The binder covered a largely hydrophobic surface on subunit F of the V-type ATP synthase from a Thermoprotei archaeon, where exposed strands lay between flanking helices.

Target sequence: MTIVAIGSDISIESLKILGARVLLVKDIENKDELAQIYSTILDSRAVIIEEELYKVVSNDLENILSTMSRPPLLIVVPNFKKPETDRLKELHERISLAIGVKLKWSK

Starting binder sequence: DELAKEFFKLAEDAIKKAKSKKASKKQKKTIAEALIIMGLSMLENGHISKEEFEDHYEEVLEFYNQ

Predicted complex (target, then binder):
């Protein structure tokens, strides 16, 4: 599974253990960095991208992906600079929505 | 589903590597959050069942708490 992980925070580098190619973005408005991002996404099966970066590129990315017969799976992650408690709260809410209301996790 | 099989192997391998390399607490948390979010994306796109996601979540949570 070819994975690309794209982020602005250094914690994204930890995702290399997934076998992901990591792109650490310095300036999302830089045309050369954007071109590299899009090119790398085209060759991937899954893309992990920070939500703030995704918001900047989402329109262009949606246009590109709409032309592909097998677009990569998009995985939007929160900015890892956000407090852990906020990220975990948001994550627990997403899990509850995805698997149905009131499933107990602490079994 | 071929994507599901690839994902579960990737997740298993990643957890094993993180344990063997004695990843820091911060690194484990980042890896665990990513694996859970990837599992949610797989579930939402119909690549895995709710039961498969629950099994995945329990494994990742165990890793996260070590």
């Amino acid at each position: 599974m070819t994975i690309v992980a794209i982020g602005s925070d250094i914690s994204i580098e930890s995702l290399k253990i997934l076998g992901a190619r990591v792109l650490l973005v310095k300036d999302i408005e830089n045309k050369d960095e954007l071109a590299q991002i899009y090119s790398t996404i085209l060759d991937s099966r899954a893309v992990i991208i920070e939500e703030e970066l995704y918001k900047v590129v989402s329109n262009d990315l949606e246009n590109i992906l709409s032309t592909m017969s097998r677009p990569p799976l998009l995985i939007v992650v929160p900015n890892f600079k956000k407090p852990e408690t906020d990220r975990l709260k948001e994550l627990h809410e997403r899990i509850s929505l995805a698997i149905g209301v009131k499933l107990k996790w602490s079994k | 589903d071929e994507l599901a099989k690839e994902f579960f192997k990737l997740a298993e391998d990643a957890i094993k590597k993180a344990k063997s390399k004695k990843a820091s607490k911060k690194q484990k948390k980042t890896i665990a959050e990513a694996l859970i979010i990837m599992g949610l994306s797989m579930l939402e796109n119909g690549h895995i069942s709710k039961e498969e996601f629950e099994d995945h979540y329990e494994e990742v949570l165990e890793f996260y708490n070590q």

The binder was a 66-residue minibinder of three helices. Its second helix lay across the target's strand residues Ile48, Leu73, Ile75 and Val77, its first met Met1, Ile17 and Leu18, and its third reached Ile95, Ile99 and Trp105. Nothing was measured: the structures were predicted, and every statement about binding was inferred from them. Each variant was made from the best design so far, called the reference, and replaced it only if predicted to bind better. All edits were to the binder.

The first variant, E58N, removed a negative charge from the third helix, where Glu58 had no steady contact with the target. Predicted affinity rose, and the variant became the reference. Asn58 made no steady contact either, although the binder's Glu33 now lay against the target's Leu88. Any benefit was presumably indirect, since the contacts at position 58 did not explain it.

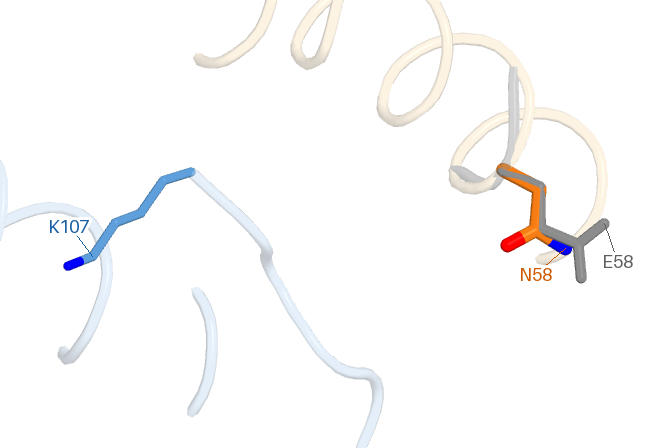
The E58N site and the target's Lys107, with the old side chain in gray, the new one in orange and target residues in blue. Dashes in these pictures mark polar contacts in a single prediction; only those that persist from model to model count as bonds in the text.

F53W enlarged a third-helix ring that rested on the target's Ile95 and Ile99. This variant was a poorer predicted binder. Trp53 kept both partners, but the binder's Glu33 lost the target's Phe80 and Leu88, and its Lys29 came near the like-charged Arg87. The bulkier indole may have shifted the binder without finding new surface to cover.

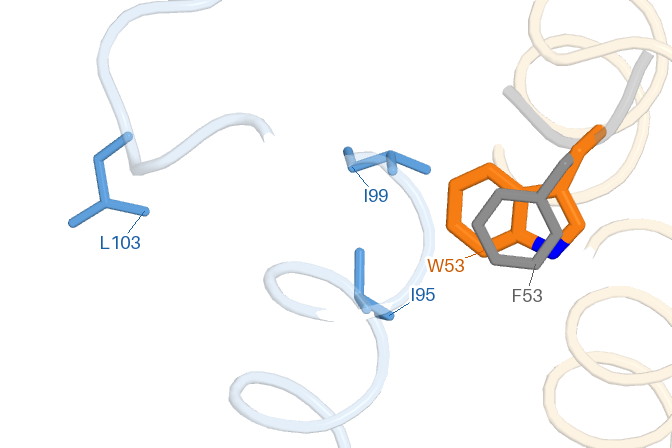
F53W with the target's Ile95, Ile99 and Leu103.

In the second helix, Thr30 lay against the target's Ser14 and Phe80, and T30I replaced its hydroxyl with hydrocarbon. The modelled interface improved, and the edit was carried forward. Ile30 had the same partners, so the gain probably came from presenting a larger nonpolar surface to the phenylalanine ring while keeping threonine's branched shape.

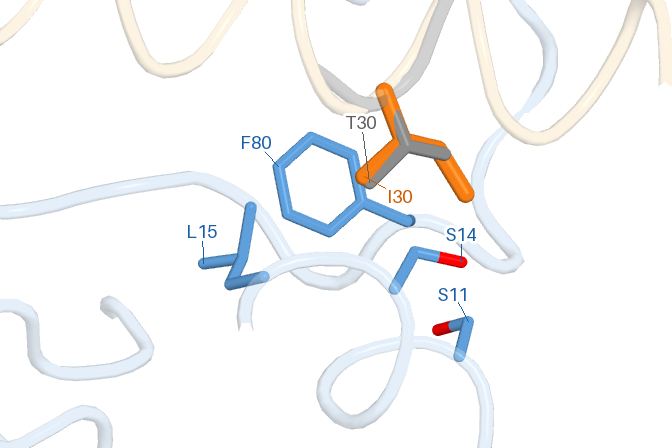
T30I with the target's Ser11, Ser14, Leu15 and Phe80.

A18P and E44R were made together, at a first-helix alanine that grazed the target's Ile17 and a second-helix glutamate that grazed Ala98. The pair was expected to hurt binding. Neither new residue held a steady contact. The binder's Lys17 traded its packing on the target's Ile17 for a hydrogen bond to that residue's backbone, and its Tyr64 lost a hydrogen bond to Glu84. Proline might have distorted the helix, or arginine been repelled by the target's Arg94, but the two effects could not be separated.

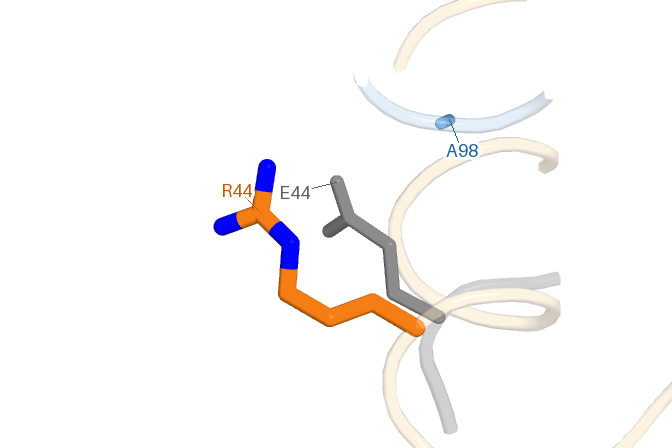
E44R with the target's Ala98.

The next variant combined I37S and S41V in the second helix. Ile37 had been seated on the target's Ile75, Val77 and Leu91, while Ser41 touched Leu73 and hydrogen-bonded to the backbone of Leu74. Predicted affinity was about the same, and the reference stood. Ser37 scarcely reached the old partners, whereas Val41 gave up the hydrogen bond and rested on both Leu73 and Ile75. Hydrophobic packing lost at one position may have been recovered at the other.

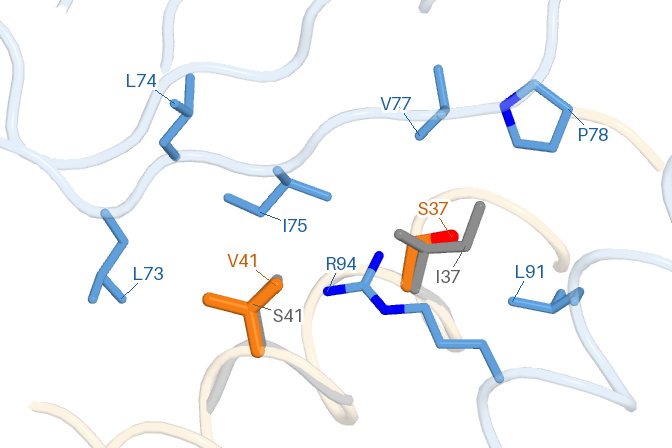
I37S and S41V with the target's Leu73, Leu74, Ile75, Val77 and Leu91.

I30L exchanged the isoleucine lying on the target's Ser14 and Phe80 for its isomer. The variant was predicted to bind worse. Leu30 retained only Phe80, and the binder's Ala34 and Ile37 lost their contacts with Leu15 and Ile75, respectively. Hydrophobicity alone therefore seemed insufficient here. Branching next to the backbone, which threonine and isoleucine share, probably fitted the space better.

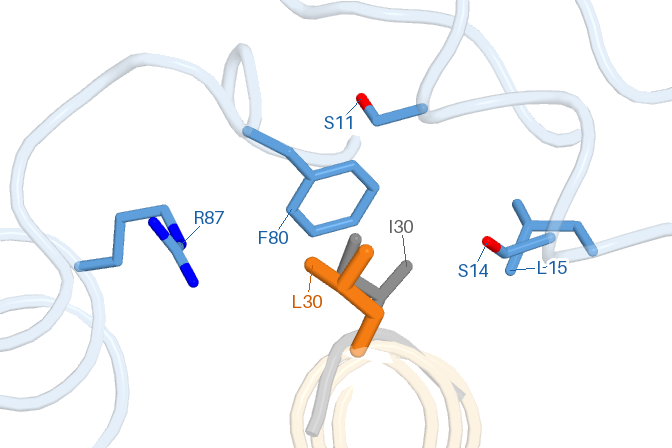
I30L with the target's Ser11, Ser14, Leu15 and Phe80.

Q27E placed a charge near the start of the second helix, where Gln27 only brushed the target's Ser14. The modelled interface was essentially unchanged in quality. Glu27 brushed the same serine, as might be expected of a peripheral side chain facing mostly solvent.

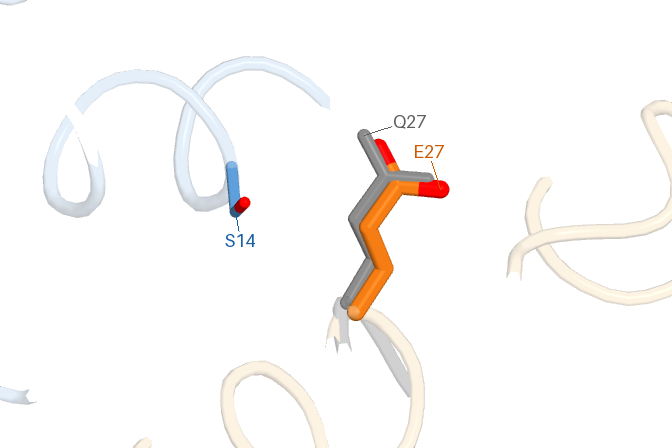
Q27E with the target's Ser14.

E33Q and E54G came as a pair. In the second helix, Glu33 lay against the target's Phe80, Arg87 and Leu88 and formed a salt bridge with the arginine; in the third, Glu54 hardly reached Ile99. Predicted affinity fell. Gln33 kept Phe80 and Leu88 but lost Arg87, Gly54 remained marginal, and the binder's Tyr64 no longer hydrogen-bonded to Glu84. The missing salt bridge was a plausible cause, though glycine could also have weakened the third helix.

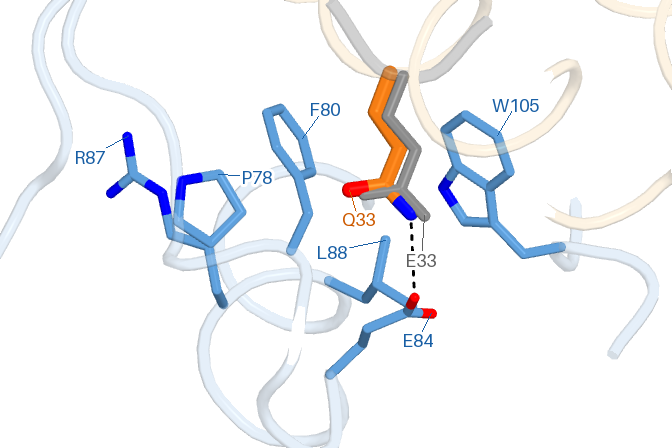
E33Q with the target's Phe80, Glu84, Arg87 and Leu88.

E33H altered the same glutamate alone, putting a ring in place of the partner of the target's Arg87. The result was a poorer predicted binder. His33 touched Pro78, Phe80, Leu88 and Leu91 but formed no salt bridge, and farther along the helix the binder's Met38, Leu40 and Ser41 lost contact with Ile48, Arg94 and Leu73, respectively. Both replacements at position 33 were thus consistent with a need for negative charge, for which extra packing did not compensate.

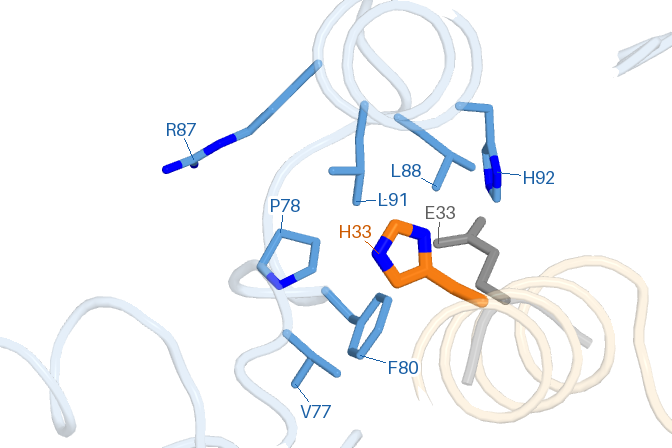
E33H with the target's Pro78, Phe80, Arg87, Leu88 and Leu91.

One turn earlier, K29H replaced a lysine that lay against the target's Glu84 and formed a salt bridge with it. Predicted binding stayed roughly level. His29 still touched Glu84 and now hydrogen-bonded to Arg87, so one polar interaction may have substituted for another.

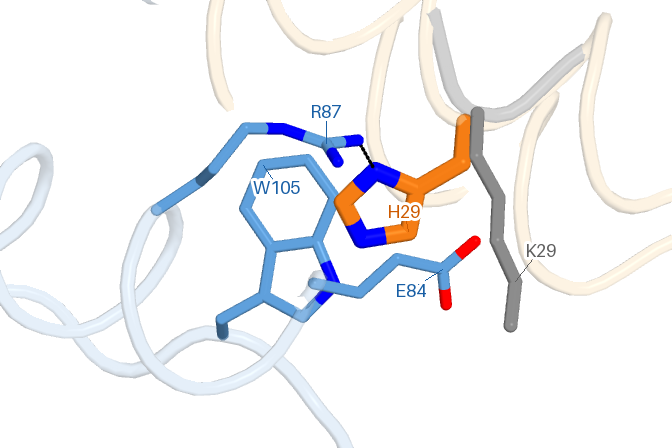
K29H with the target's Glu84 and Arg87.

M38F was then combined with S41V. Both positions faced the target's strands, Met38 contacting Ile48 and Ile75, and Ser41 contacting Leu73 and the backbone of Leu74. This variant was a better predicted binder and became the reference. Phe38 kept the methionine's partners and extended to Met1, Ile3 and Ala46, while Val41 again covered Leu73 and Ile75 at the expense of the hydrogen bond. Fuller coverage of this nonpolar floor was the likely reason, although neither edit was tested alone.

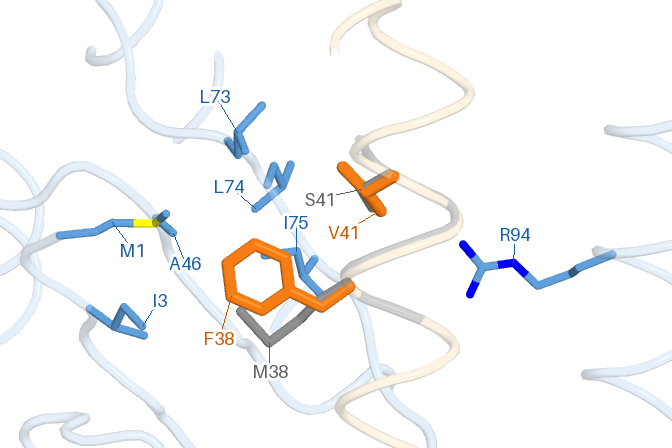
M38F and S41V with the target's Met1, Ile3, Ala46, Leu73 and Ile75.

F38A and N45L removed the ring that spanned the target's Met1, Ile3, Ala46, Ile48 and Ile75, and replaced a second-helix asparagine resting on Leu73. The modelled interface deteriorated. Ala38 reached only Ile75, Leu45 made just glancing contact with Leu73, and the binder's Glu6 came away from Met1. An emptied pocket was the simplest explanation, but N45L may have contributed.

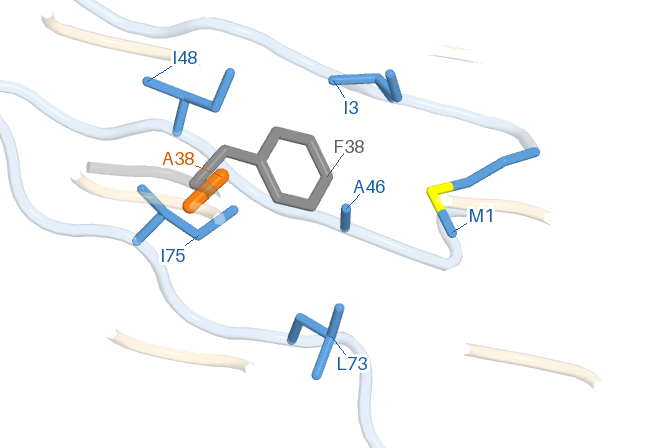
F38A with the target's Met1, Ile3, Ala46, Ile48 and Ile75.

F53H introduced a smaller, more polar ring at a position that now contacted the target's Ile95. The edit was expected neither to help nor to hurt. His53 merely grazed Ile99, and the binder's Tyr57 lost its contacts with Lys104. Taken with the tryptophan variant, this suggested that the site tolerated reduced packing more readily than added bulk.

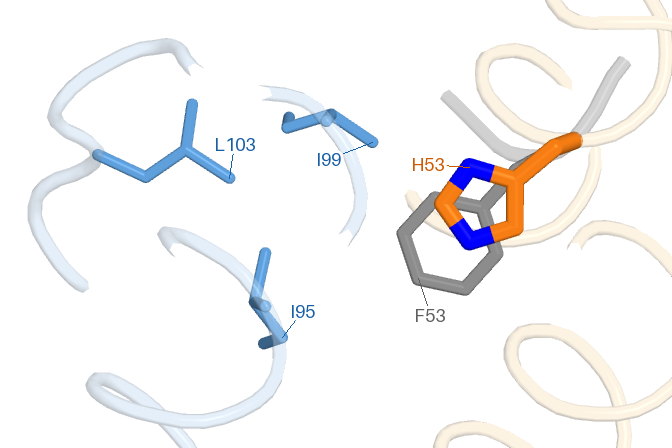
F53H with the target's Ile95, Ile99 and Leu103.

Farther along the third helix, L61F replaced a leucine lying on the target's Trp105. Predicted affinity showed no clear change. Phe61 touched both Trp105 and Lys107, but the binder's Ile36 and Tyr64 lost the tryptophan, so the ring seemed to redistribute packing without improving it.

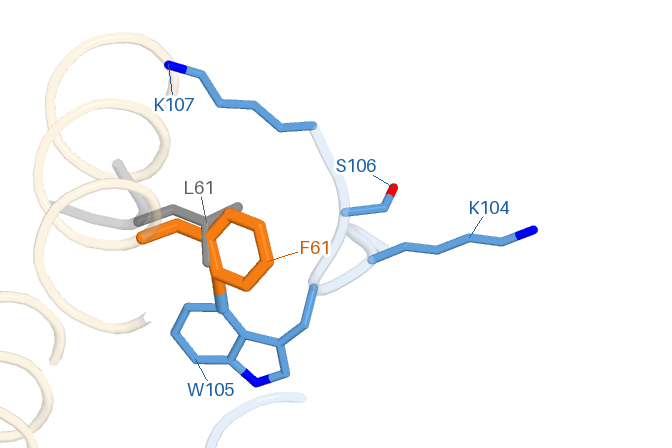
L61F with the target's Lys104, Trp105, Ser106 and Lys107.

In the first helix, E6L changed a glutamate that lay against the target's Met1 and hydrogen-bonded to its backbone. The variant was predicted to bind about as well as the reference. Leu6 kept the packing without the hydrogen bond, which was perhaps too exposed to water to contribute much.

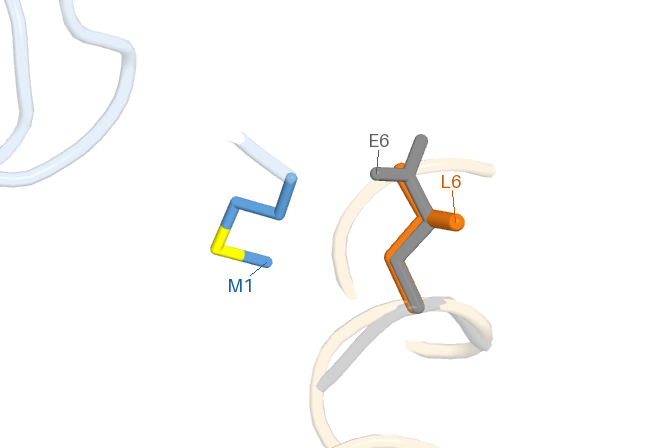
E6L with the target's Met1.

E44A shortened a glutamate that only skirted the target's Arg94 and Ala98. The modelled interface was neither better nor worse. Ala44 had no steady contact, which suggested that the glutamate had gained little from the nearby arginine.

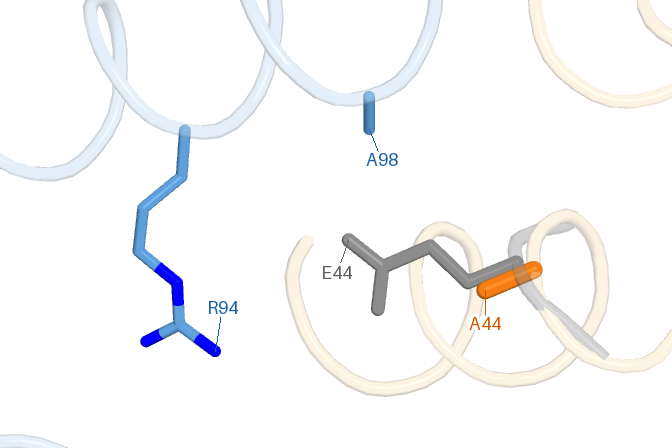
E44A with the target's Arg94 and Ala98.

L40E put a carboxylate in the second helix, where Leu40 rested on the target's Arg94 and Ile95. Predicted affinity fell. Glu40 formed a salt bridge with Arg94 and still touched Ile95, but the binder's Lys29 lost its salt bridge to Glu84, and its Glu33 and Ile36 lost Phe80 and Trp105, respectively. The new ion pair probably did not repay the cost of stripping water from a charge beside a hydrophobic residue.

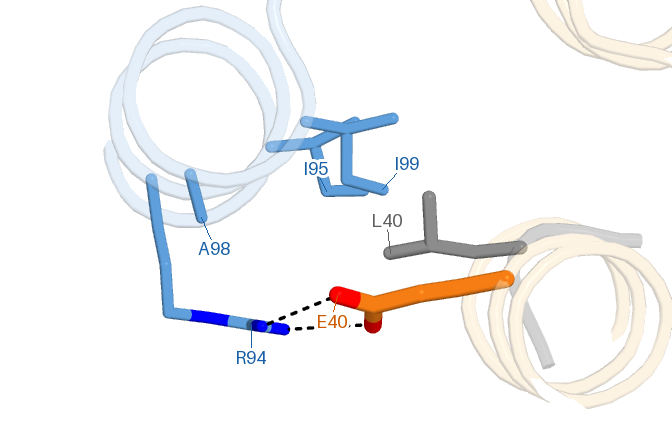
L40E with the target's Arg94, Ile95, Ala98 and Ile99.

L43F enlarged a second-helix leucine that was in marginal contact with the target's Ala98 and Ile99. The variant was a comparable predicted binder and was not kept. Phe43 settled against both residues, but additional contact at this edge apparently counted for little.

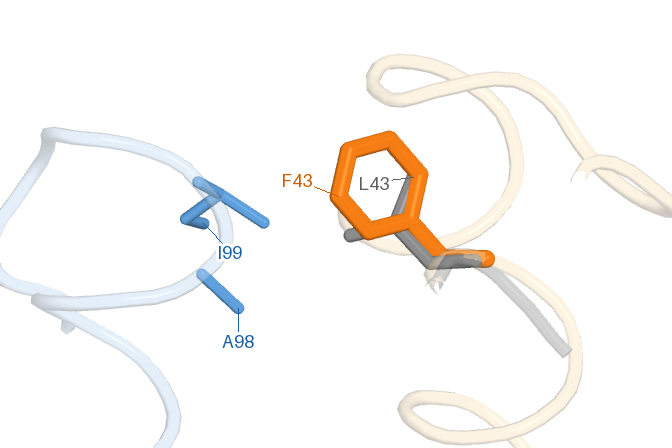
L43F with the target's Ala98 and Ile99.

The best design overall carried E58N, T30I, M38F and S41V. It was predicted to bind far better than the starting design, and its interface was modelled with confidence.

Final binder sequence: DELAKEFFKLAEDAIKKAKSKKASKKQKKIIAEALIIFGLVMLENGHISKEEFEDHYNEVLEFYNQ

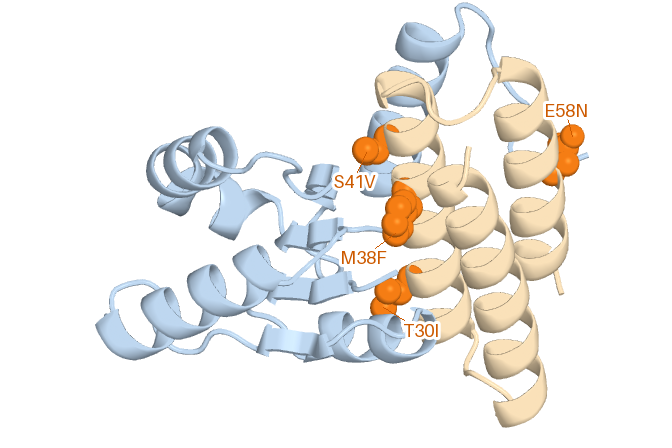
The final complex, with the target in pale blue, the binder in pale orange and the side chains that differ from the start as orange spheres.

The predictions favored a binder whose second helix covered the target's strands with closely fitting hydrophobic side chains. The preferred arrangement had a large aromatic residue at binder position 38, spanning the target's Met1, Ile3, Ala46, Ile48 and Ile75, together with valine at 41 over Leu73 and Ile75, beside the retained Ile37. Position 30 favored isoleucine against the target's Ser14 and Phe80, position 40 leucine against Arg94 and Ile95, and position 33 glutamate paired with Arg87. Asparagine was preferred to glutamate at 58, for no evident reason. Binder positions 6, 27, 29, 43, 44 and 61 each tolerated a different side chain without predicted gain.

The changes to avoid, by these predictions, were leucine at 30, loss of the charge at 33, a carboxylate at 40 and tryptophan at 53. Alanine at 38, proline at 18, arginine at 44, leucine at 45 and glycine at 54 were also suspect, though each was seen to hurt predicted binding only alongside another edit. A new salt bridge or a wider spread of contacts was not enough when it came at the expense of the existing fit.